Engineer: Which surface of the target, a putative TonB box-like protein, does this antibody Fv cover?
Target: MFYRHYKGNDYYVLGVVKQGVNPEKAKGYLSATHTETGHVQPVFLYENGFHANIDDSLILYIDTQGNYWLRPEEMFFEYVEVDGQSVRRFTPFNPRTMGGN
Starting design: VH: QVQLQQSGPELVRPGVSVKISCKGSGHPSEHEFLHWVRQSHVKSLEWIGVINLEEGGANYNQRFKGKATMTVDKSSSTAYLELARLTSEDSAIYYCSRTSYGGRSIETYWGQGTTLTVSS VL: DIMLTQSPLSLPVSLGDQASISCRSSQGLWEYYGNFDVEWYLQKPGQSPKLLIYKTSNRASGVPDRFSGSGSGTDFILKISRVEAEDLGVYYCFQNVSKNSTFGGGTKLEIK

The two are predicted to dock like this:
């Protein structure tokens, strides 16, 4: 699903990452950077989802440059204060219905 | 371009605290990290920690927990490194370094360094 | 902590030579968890360090293609295909995989 950060940049959410890794179930992996620690870690691709060695529920998303990110789920869906206004940190949008210009 | 301006050199007595600043230009993206690193003649480069410039999440080298505190003032685009209970072993050049993921490739900018001398 | 050991400590070269700099980690940066972020930096005399390579093999913006990085497991290598005068200085590897990121001890690239 496409999301727009309140600073105007667009992202694609791949899913929620679950804790617990069984390497025998993994079909592949990707490297993602955790937004709060700066650590790069693997995210394993299972048949029906994403798994990593993590302590928290994380959102896996990709930027327009092809970088993968991990962000705490609670933080992803938070409201933040910008110039005295409460706005979503990430707002979902449909690129087919996005006001053109 | 992002330009990082650090505060000037510091000469301090042992046991006091110091706060080093690193001022950037412009507004950081949501995926910009600022690292603090020090360099001395005895121990080459040492990583102190990293802070997310937008979100404020920080990760410290265990050796610097209780010694270093990293903060960001978004209104002034300034990051700070506070060092407590200084000893002569803290004498070093302190660098801030900013990594940006907003371009076609990763870009990293370094401040000019802040020399800290702790007198004996 | 993951220790990074660079070799050689000093690497004398002639201009135009190939150069290889090794970085070995004390623990596997490679398990079945995938490739980890090993970075390479160059510090010229009197200057701040500058990023050359990120994610083991990706060149940073503005870095000439004579620089290449590779490696897996505990062994990582930076290669310079044709050394130029502007390449002289101290090279550092850096890992951001463990909770405590660490630098290698440095390798000085210098003229014979």
């Amino acid at each position: 699903m496409f999301y727009r950060h309140y600073k105007g940049n667009d992202y694609y959410v791949l899913g929620v990452v679950k804790q617990g890794v069984n390497p025998e179930k993994a079909k592949g992996y990707l490297s993602a950077t955790h937004t709060e620690t700066g650590h790069v870690q693997p995210v394993f691709l299972y048949e029906n989802g994403f798994h990593a060695n993590i302590d928290d529920s994380l959102i896996l998303y990709i930027d327009t440059q092809g970088n993968y990110w991990l962000r705490p789920e609670e933080m992803f869906f938070e409201y933040v204060e910008v110039d005295g206004q409460s706005v979503r940190r990430f707002t979902p949008f449909n690129p087919r219905t996005m006001g053109g210009n | 371009q992002v330009q990082l301006q650090q505060s000037g050199p510091e000469l301090v007595r042992p046991g006091v605290s110091v706060k080093i600043s690193c001022k950037g230009s412009g507004h950081p993206s949501e995926h910009e990290f600022l690292h603090w690193v020090r360099q001395s003649h005895v121990k080459s480069l040492e990583w102190i920690g990293v802070i997310n410039l937008e979100e404020g999440g920080a990760n410290y080298n265990q050796r610097f927990k209780g010694k270093a505190t990293m903060t960001v003032d978004k209104s002034s685009s300034t990051a700070y490194l506070e060092l407590a209970r200084l000893t002569s072993e803290d004498s070093a050049i302190y660098y801030c370094s900013r990594t940006s993921y907003g371009g076609r490739s990763i870009e990293t900018y370094w401040g000019q360094g802040t020399t800290l001398t702790v007198s004996s | 902590d993951i220790m990074l050991t660079q070799s050689p400590l000093s690497l004398p070269v002639s201009l135009g030579d190939q150069a290889s700099i090794s970085c070995r980690s004390s623990q596997g940066l490679w398990e079945y968890y995938g490739n980890f972020d090993v970075e390479w930096y160059l510090q010229k005399p009197g200057q701040s360090p500058k990023l050359l390579i990120y994610k083991t093999s990706n060149r940073a913006s503005g870095v000439p293609d004579r620089f290449s990085g590779s490696g897996s497991g505990t062994d990582f290598i930076l290669k310079i295909s044709r050394v130029e005068a502007e390449d002289l200085g101290v090279y550092y590897c850096f890992q951001n995989v463990s909770k405590n990121s660490t630098f290698g001890g440095g390798t000085k690239l210098e003229i014979k």

Analyst: It covers several strands and their adjoining loops. The heavy chain meets target Y11, Y61, W69, the T35 loop and basic K7, R71 and R89. The light chain lies along target H39 to F44. Numbering is sequential along each chain. All structures and outcomes here are model predictions, and experiments could show otherwise.

Engineer: What happens to binding with heavy-chain P28I?

Analyst: It is predicted to stay put. Either residue hydrogen-bonds to target K7 through its backbone, which may explain why the side chain matters little.

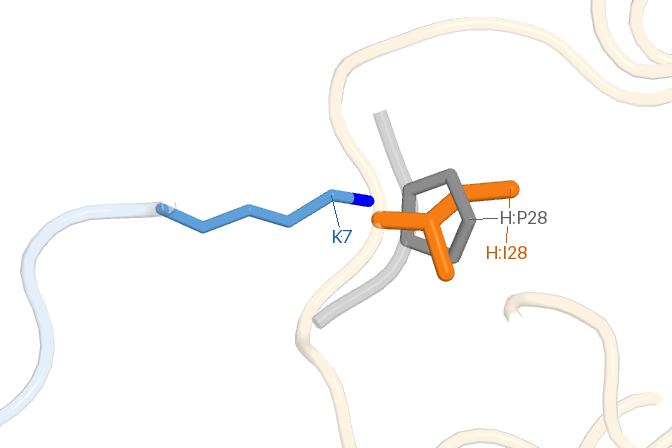
Heavy-chain P28I beside target K7, with the old side chain gray, the new one orange and target residues blue. The close-ups each come from a single predicted structure, whose polar contacts are dashed; the text follows the consensus of the predictions, so the two can differ.

Engineer: Is heavy-chain H31N+E55W+R104L stronger or weaker?

Analyst: Weaker, by prediction, with no reliable placement. Heavy-chain H31 nestles against target Y11, Y61 and W69, E55 pairs with target R71 and R89, and R104 has no lasting contact. Losing the ring or the acid could hurt, but their effects are inseparable.

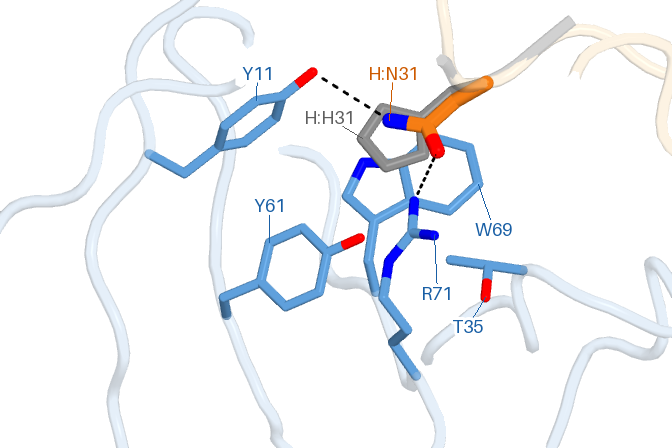
Heavy-chain H31N with target Y11, Y61 and W69.

Engineer: Where does heavy-chain E30R+E54D rank?

Analyst: Below the starting design in predicted binding, again without a dependable pose. Heavy-chain E30 hydrogen-bonds to target N9 and Y11, while E54 bonds to target Y6 and pairs with K7. Reversing one charge and shortening the other side chain may disrupt that network.

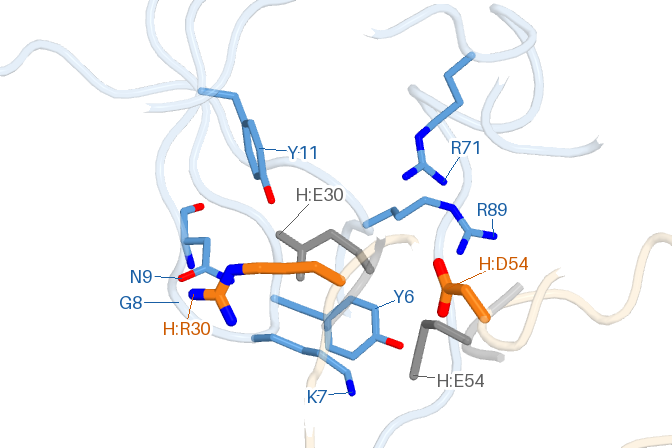
Heavy-chain E30R+E54D, laid onto the earlier pose, near target Y6, K7, N9 and Y11.

Engineer: What does light-chain Y33N do?

Analyst: Binding likely stays level. Packing against target P42 and F44 disappears, as does light-chain Y32's contact with target P23, so this edge seems to contribute little.

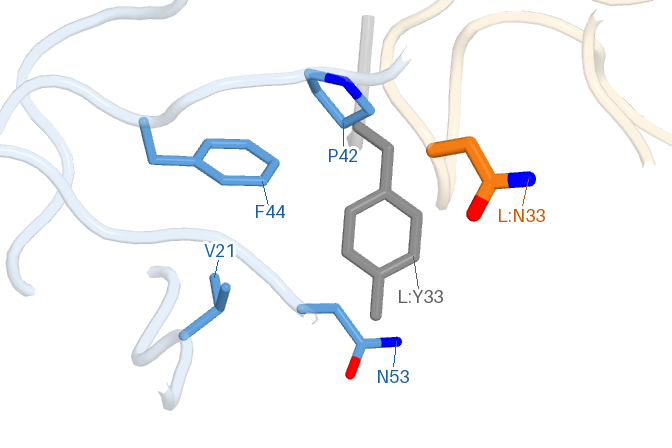
Light-chain Y33N near target P42 and F44.

Engineer: Stronger or weaker with heavy-chain E55D+light-chain S101Y?

Analyst: Predicted stronger, making this the best design so far. Light-chain Y101 packs against target H39 and hydrogen-bonds to the backbone of T37, G38 and H39, where serine had no stable contact. Heavy-chain D55 keeps the salt bridge to target R71, though close to acidic E36, and heavy-chain E54 switches from target K7 to R89. Either mutation could be responsible.

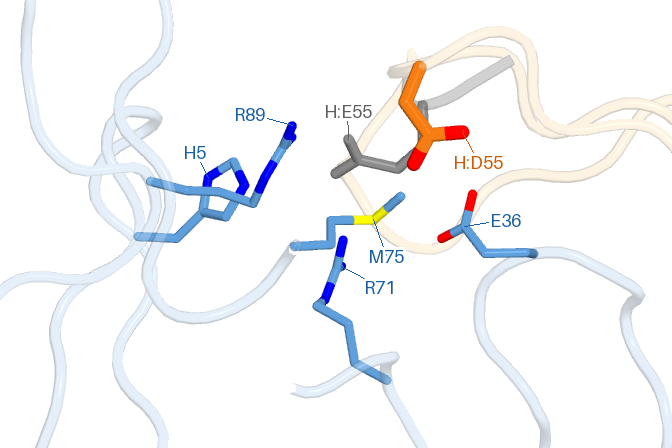
Heavy-chain E55D among target E36, R71, M75 and R89.

Engineer: How does heavy-chain F33Y rank against that?

Analyst: Lower, in the predictions. Phenylalanine rests against target T35, G38 and W69. Tyrosine adds hydrogen bonds to the target's H34 and T35 backbone but leaves W69, and light-chain N96 loses its backbone bond to target V40. The hydroxyl may crowd the loop.

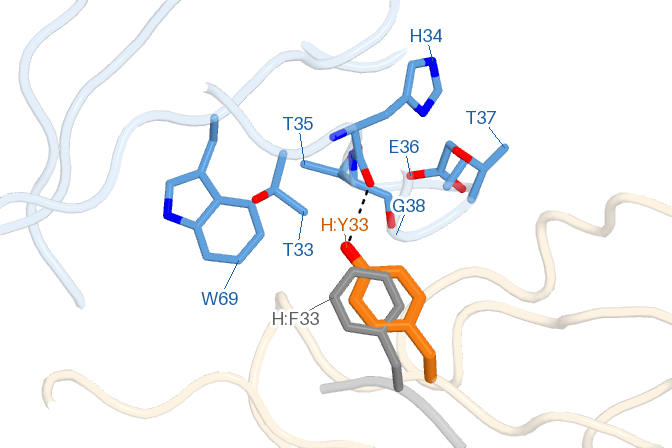
Heavy-chain F33Y with target H34, T35, G38 and W69.

Engineer: What happens with heavy-chain H31W+V50T?

Analyst: Binding likely drops sharply, and the pose becomes uncertain. Tryptophan may be too large for histidine's place among target Y11, Y61 and W69. Threonine also adds polarity where valine meets target T37, so the cause is unresolved.

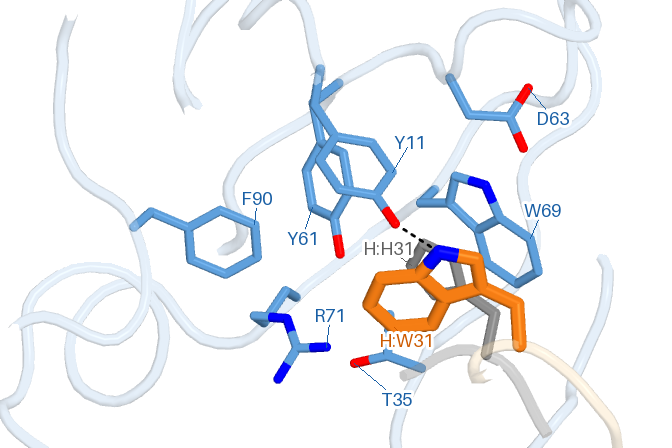
Heavy-chain H31W among target Y11, Y61 and W69.

Engineer: Is heavy-chain D55F+light-chain G34R+N96G stronger or weaker?

Analyst: Much weaker, as modelled, with no trustworthy pose. Phenylalanine cannot form aspartate's salt bridge to target R71. In the light chain, glycine may loosen the backbone that bonds to target V40, and arginine adds bulk at a position without regular contact. Any could contribute.

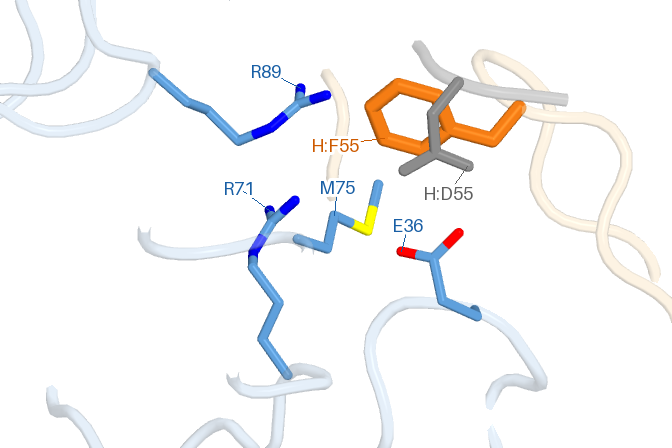
Heavy-chain D55F near target E36, R71 and M75.

Engineer: Where does heavy-chain F33V rank?

Analyst: Far above the best design so far in predicted binding, so it is carried forward. Valine only grazes target T35 through G38, but heavy-chain E30, H31 and N52 gain contacts with target R71, T35 and E36, respectively. Some contacts elsewhere go, including H31's packing against target Y61. Removing the ring plausibly lets the neighbors settle around the loop.

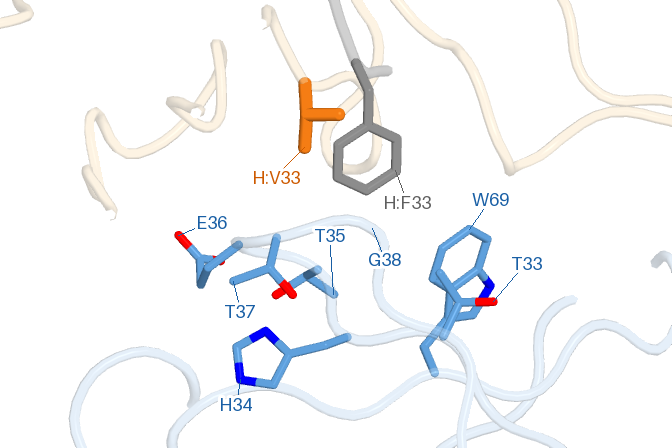
Heavy-chain F33V beside target T35, E36, T37 and G38.

Engineer: What happens with light-chain V97F?

Analyst: Binding likely holds steady. Valine's backbone bond to target H39 gives way to a glancing contact, and the ring apparently finds little to grip.

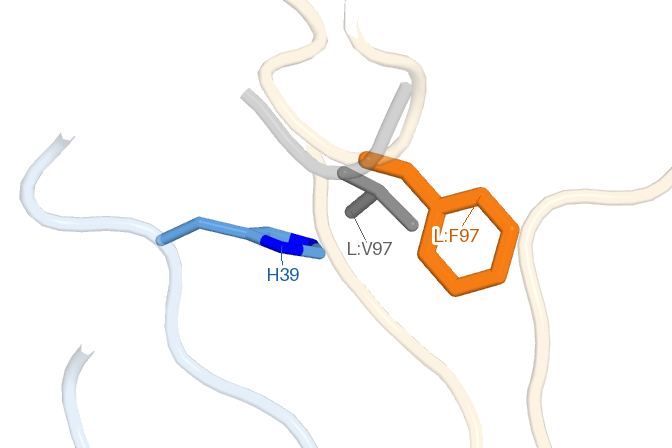
Light-chain V97F beside target H39.

Engineer: Stronger or weaker with light-chain Y101H?

Analyst: Predicted weaker. Tyrosine now only brushes target T37 and H39, whereas histidine bonds to T37's backbone and packs against G38. However, heavy-chain H31 loses target T35, and heavy-chain Y101 loses target T33 and G38. Those losses may outweigh the gains.

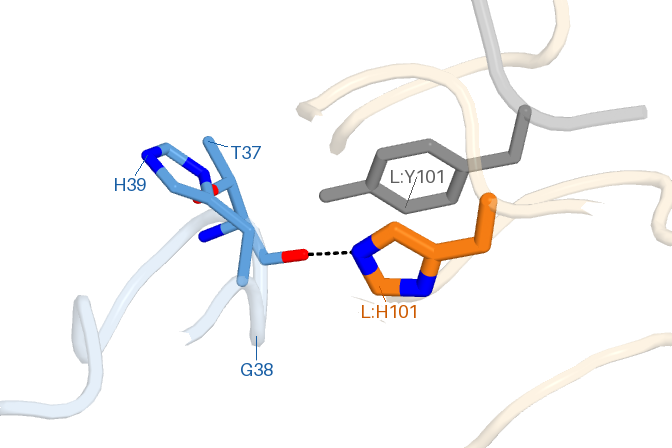
Light-chain Y101H with target T37, G38 and H39.

Engineer: How does light-chain D37S rank?

Analyst: Level with the best design so far, by prediction. Both side chains merely skim target V40, so the charge seems dispensable.

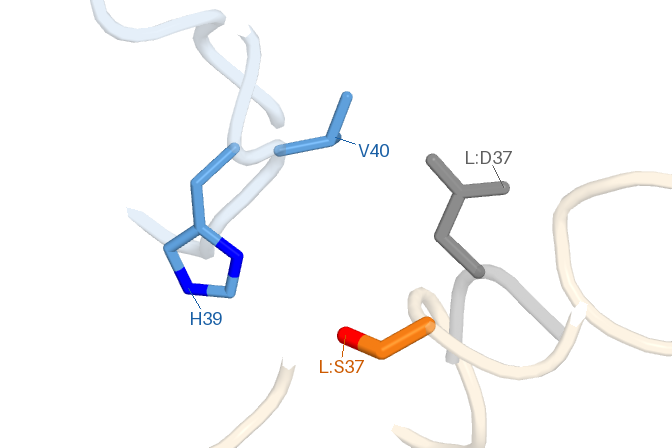
Light-chain D37S near target H39 and V40.

Engineer: What does heavy-chain G57D do?

Analyst: Binding likely falls steeply. Glycine just reaches target E36, and aspartate puts a negative charge beside that acid. Heavy-chain D55 also loses its salt bridge to target R71, and E54 its packing against target H5. Repulsion, or losing glycine's flexibility, may displace this binder loop.

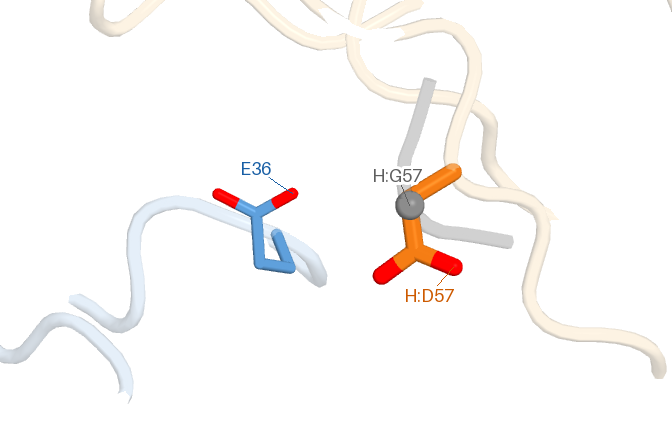
Heavy-chain G57D beside target E36.

Engineer: Is heavy-chain V33L+G102P+light-chain Y32S stronger or weaker?

Analyst: Predicted stronger, and it becomes the best design so far. Leucine packs against target E36, which valine only skims, and heavy-chain N59 gains a bond to E36's backbone. The backbone bond to target N67 passes from heavy-chain position 102 to G103. Light-chain position 32 has no stable contact either way. Leucine may fit better, but no variant isolates it.

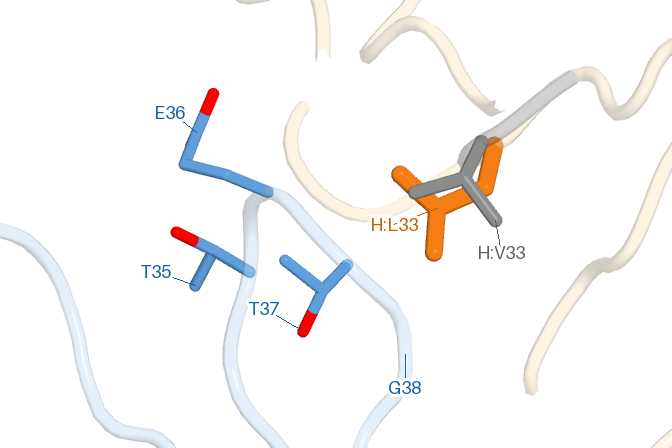
Heavy-chain V33L beside target T35, E36, T37 and G38.

Engineer: Where does heavy-chain N52E+D55S rank?

Analyst: Below that design in modelled binding. Glutamate gives up asparagine's hydrogen bond to the target's T35 backbone and brings negative charge near E36. Serine bonds to target E36 but forfeits the R71 salt bridge. Either change could explain the decline.

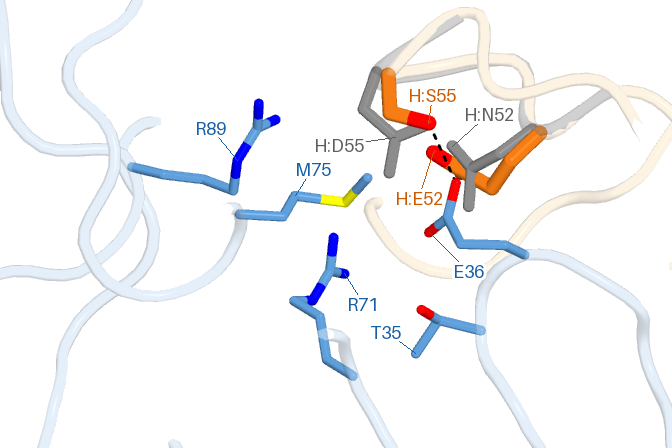
Heavy-chain D55S+N52E near target T35, E36 and R71.

Engineer: What happens with heavy-chain E54Y+Y101L?

Analyst: Binding likely goes down a long way. Tyrosine at 54 lies against target H5, Y6 and K7 but lacks glutamate's Y6 hydrogen bond and salt bridges to R71 and R89. Leucine scarcely reaches target W69, whereas the original tyrosine packs against T33 and W69. Both losses may matter.

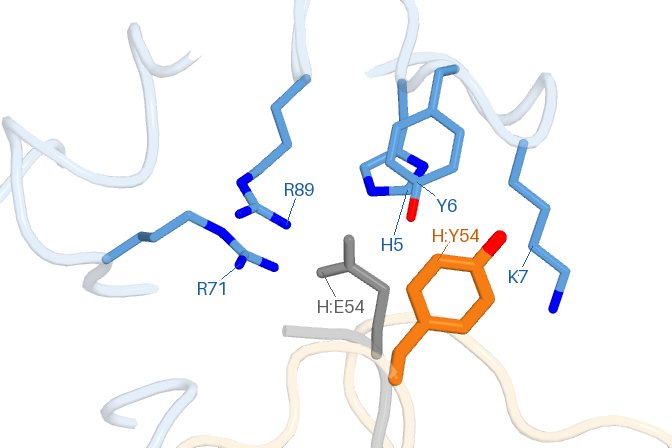
Heavy-chain E54Y with target H5, Y6, K7, R71 and R89.

Engineer: Which design is best overall?

Analyst: The one carrying heavy-chain F33L+E55D+G102P+light-chain Y32S+S101Y. It is predicted to bind far better than the start, with a confidently modelled interface.
Final design: VH: QVQLQQSGPELVRPGVSVKISCKGSGHPSEHELLHWVRQSHVKSLEWIGVINLEDGGANYNQRFKGKATMTVDKSSSTAYLELARLTSEDSAIYYCSRTSYPGRSIETYWGQGTTLTVSS VL: DIMLTQSPLSLPVSLGDQASISCRSSQGLWESYGNFDVEWYLQKPGQSPKLLIYKTSNRASGVPDRFSGSGSGTDFILKISRVEAEDLGVYYCFQNVSKNYTFGGGTKLEIK

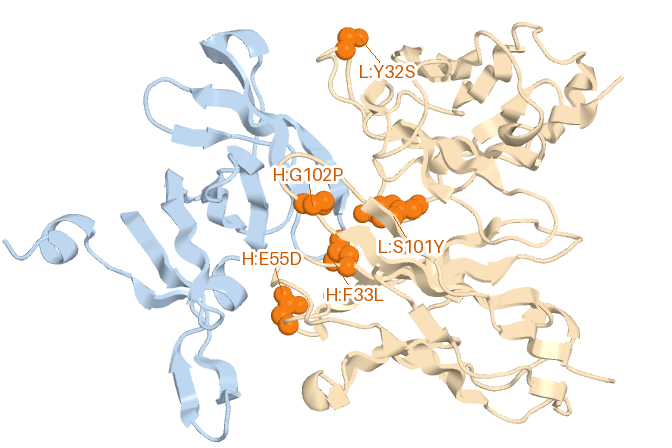
The final complex, with the target pale blue, the binder pale orange and side chains that differ from the start as orange spheres.

Engineer: So what does this target want from a binder?

Analyst: The predictions favor a medium-sized aliphatic side chain at heavy-chain 33, against the target's T35 to G38 loop, and tyrosine over histidine at light-chain 101.

They also favor keeping heavy-chain E54 and an acid at 55 facing target R71 and R89, E30 bonding to target N9 and Y11, H31 among the target's aromatics, N52 at target T35 and Y101 against target W69. That evidence is less direct, since those positions change only alongside others.

Heavy-chain 28 and light-chain 33, 37 and 97 tolerate the substitutions tried. The predictions argue against an aromatic ring at heavy-chain 33, and against a new acid near target E36, most clearly at heavy-chain 57, where glycine is favored.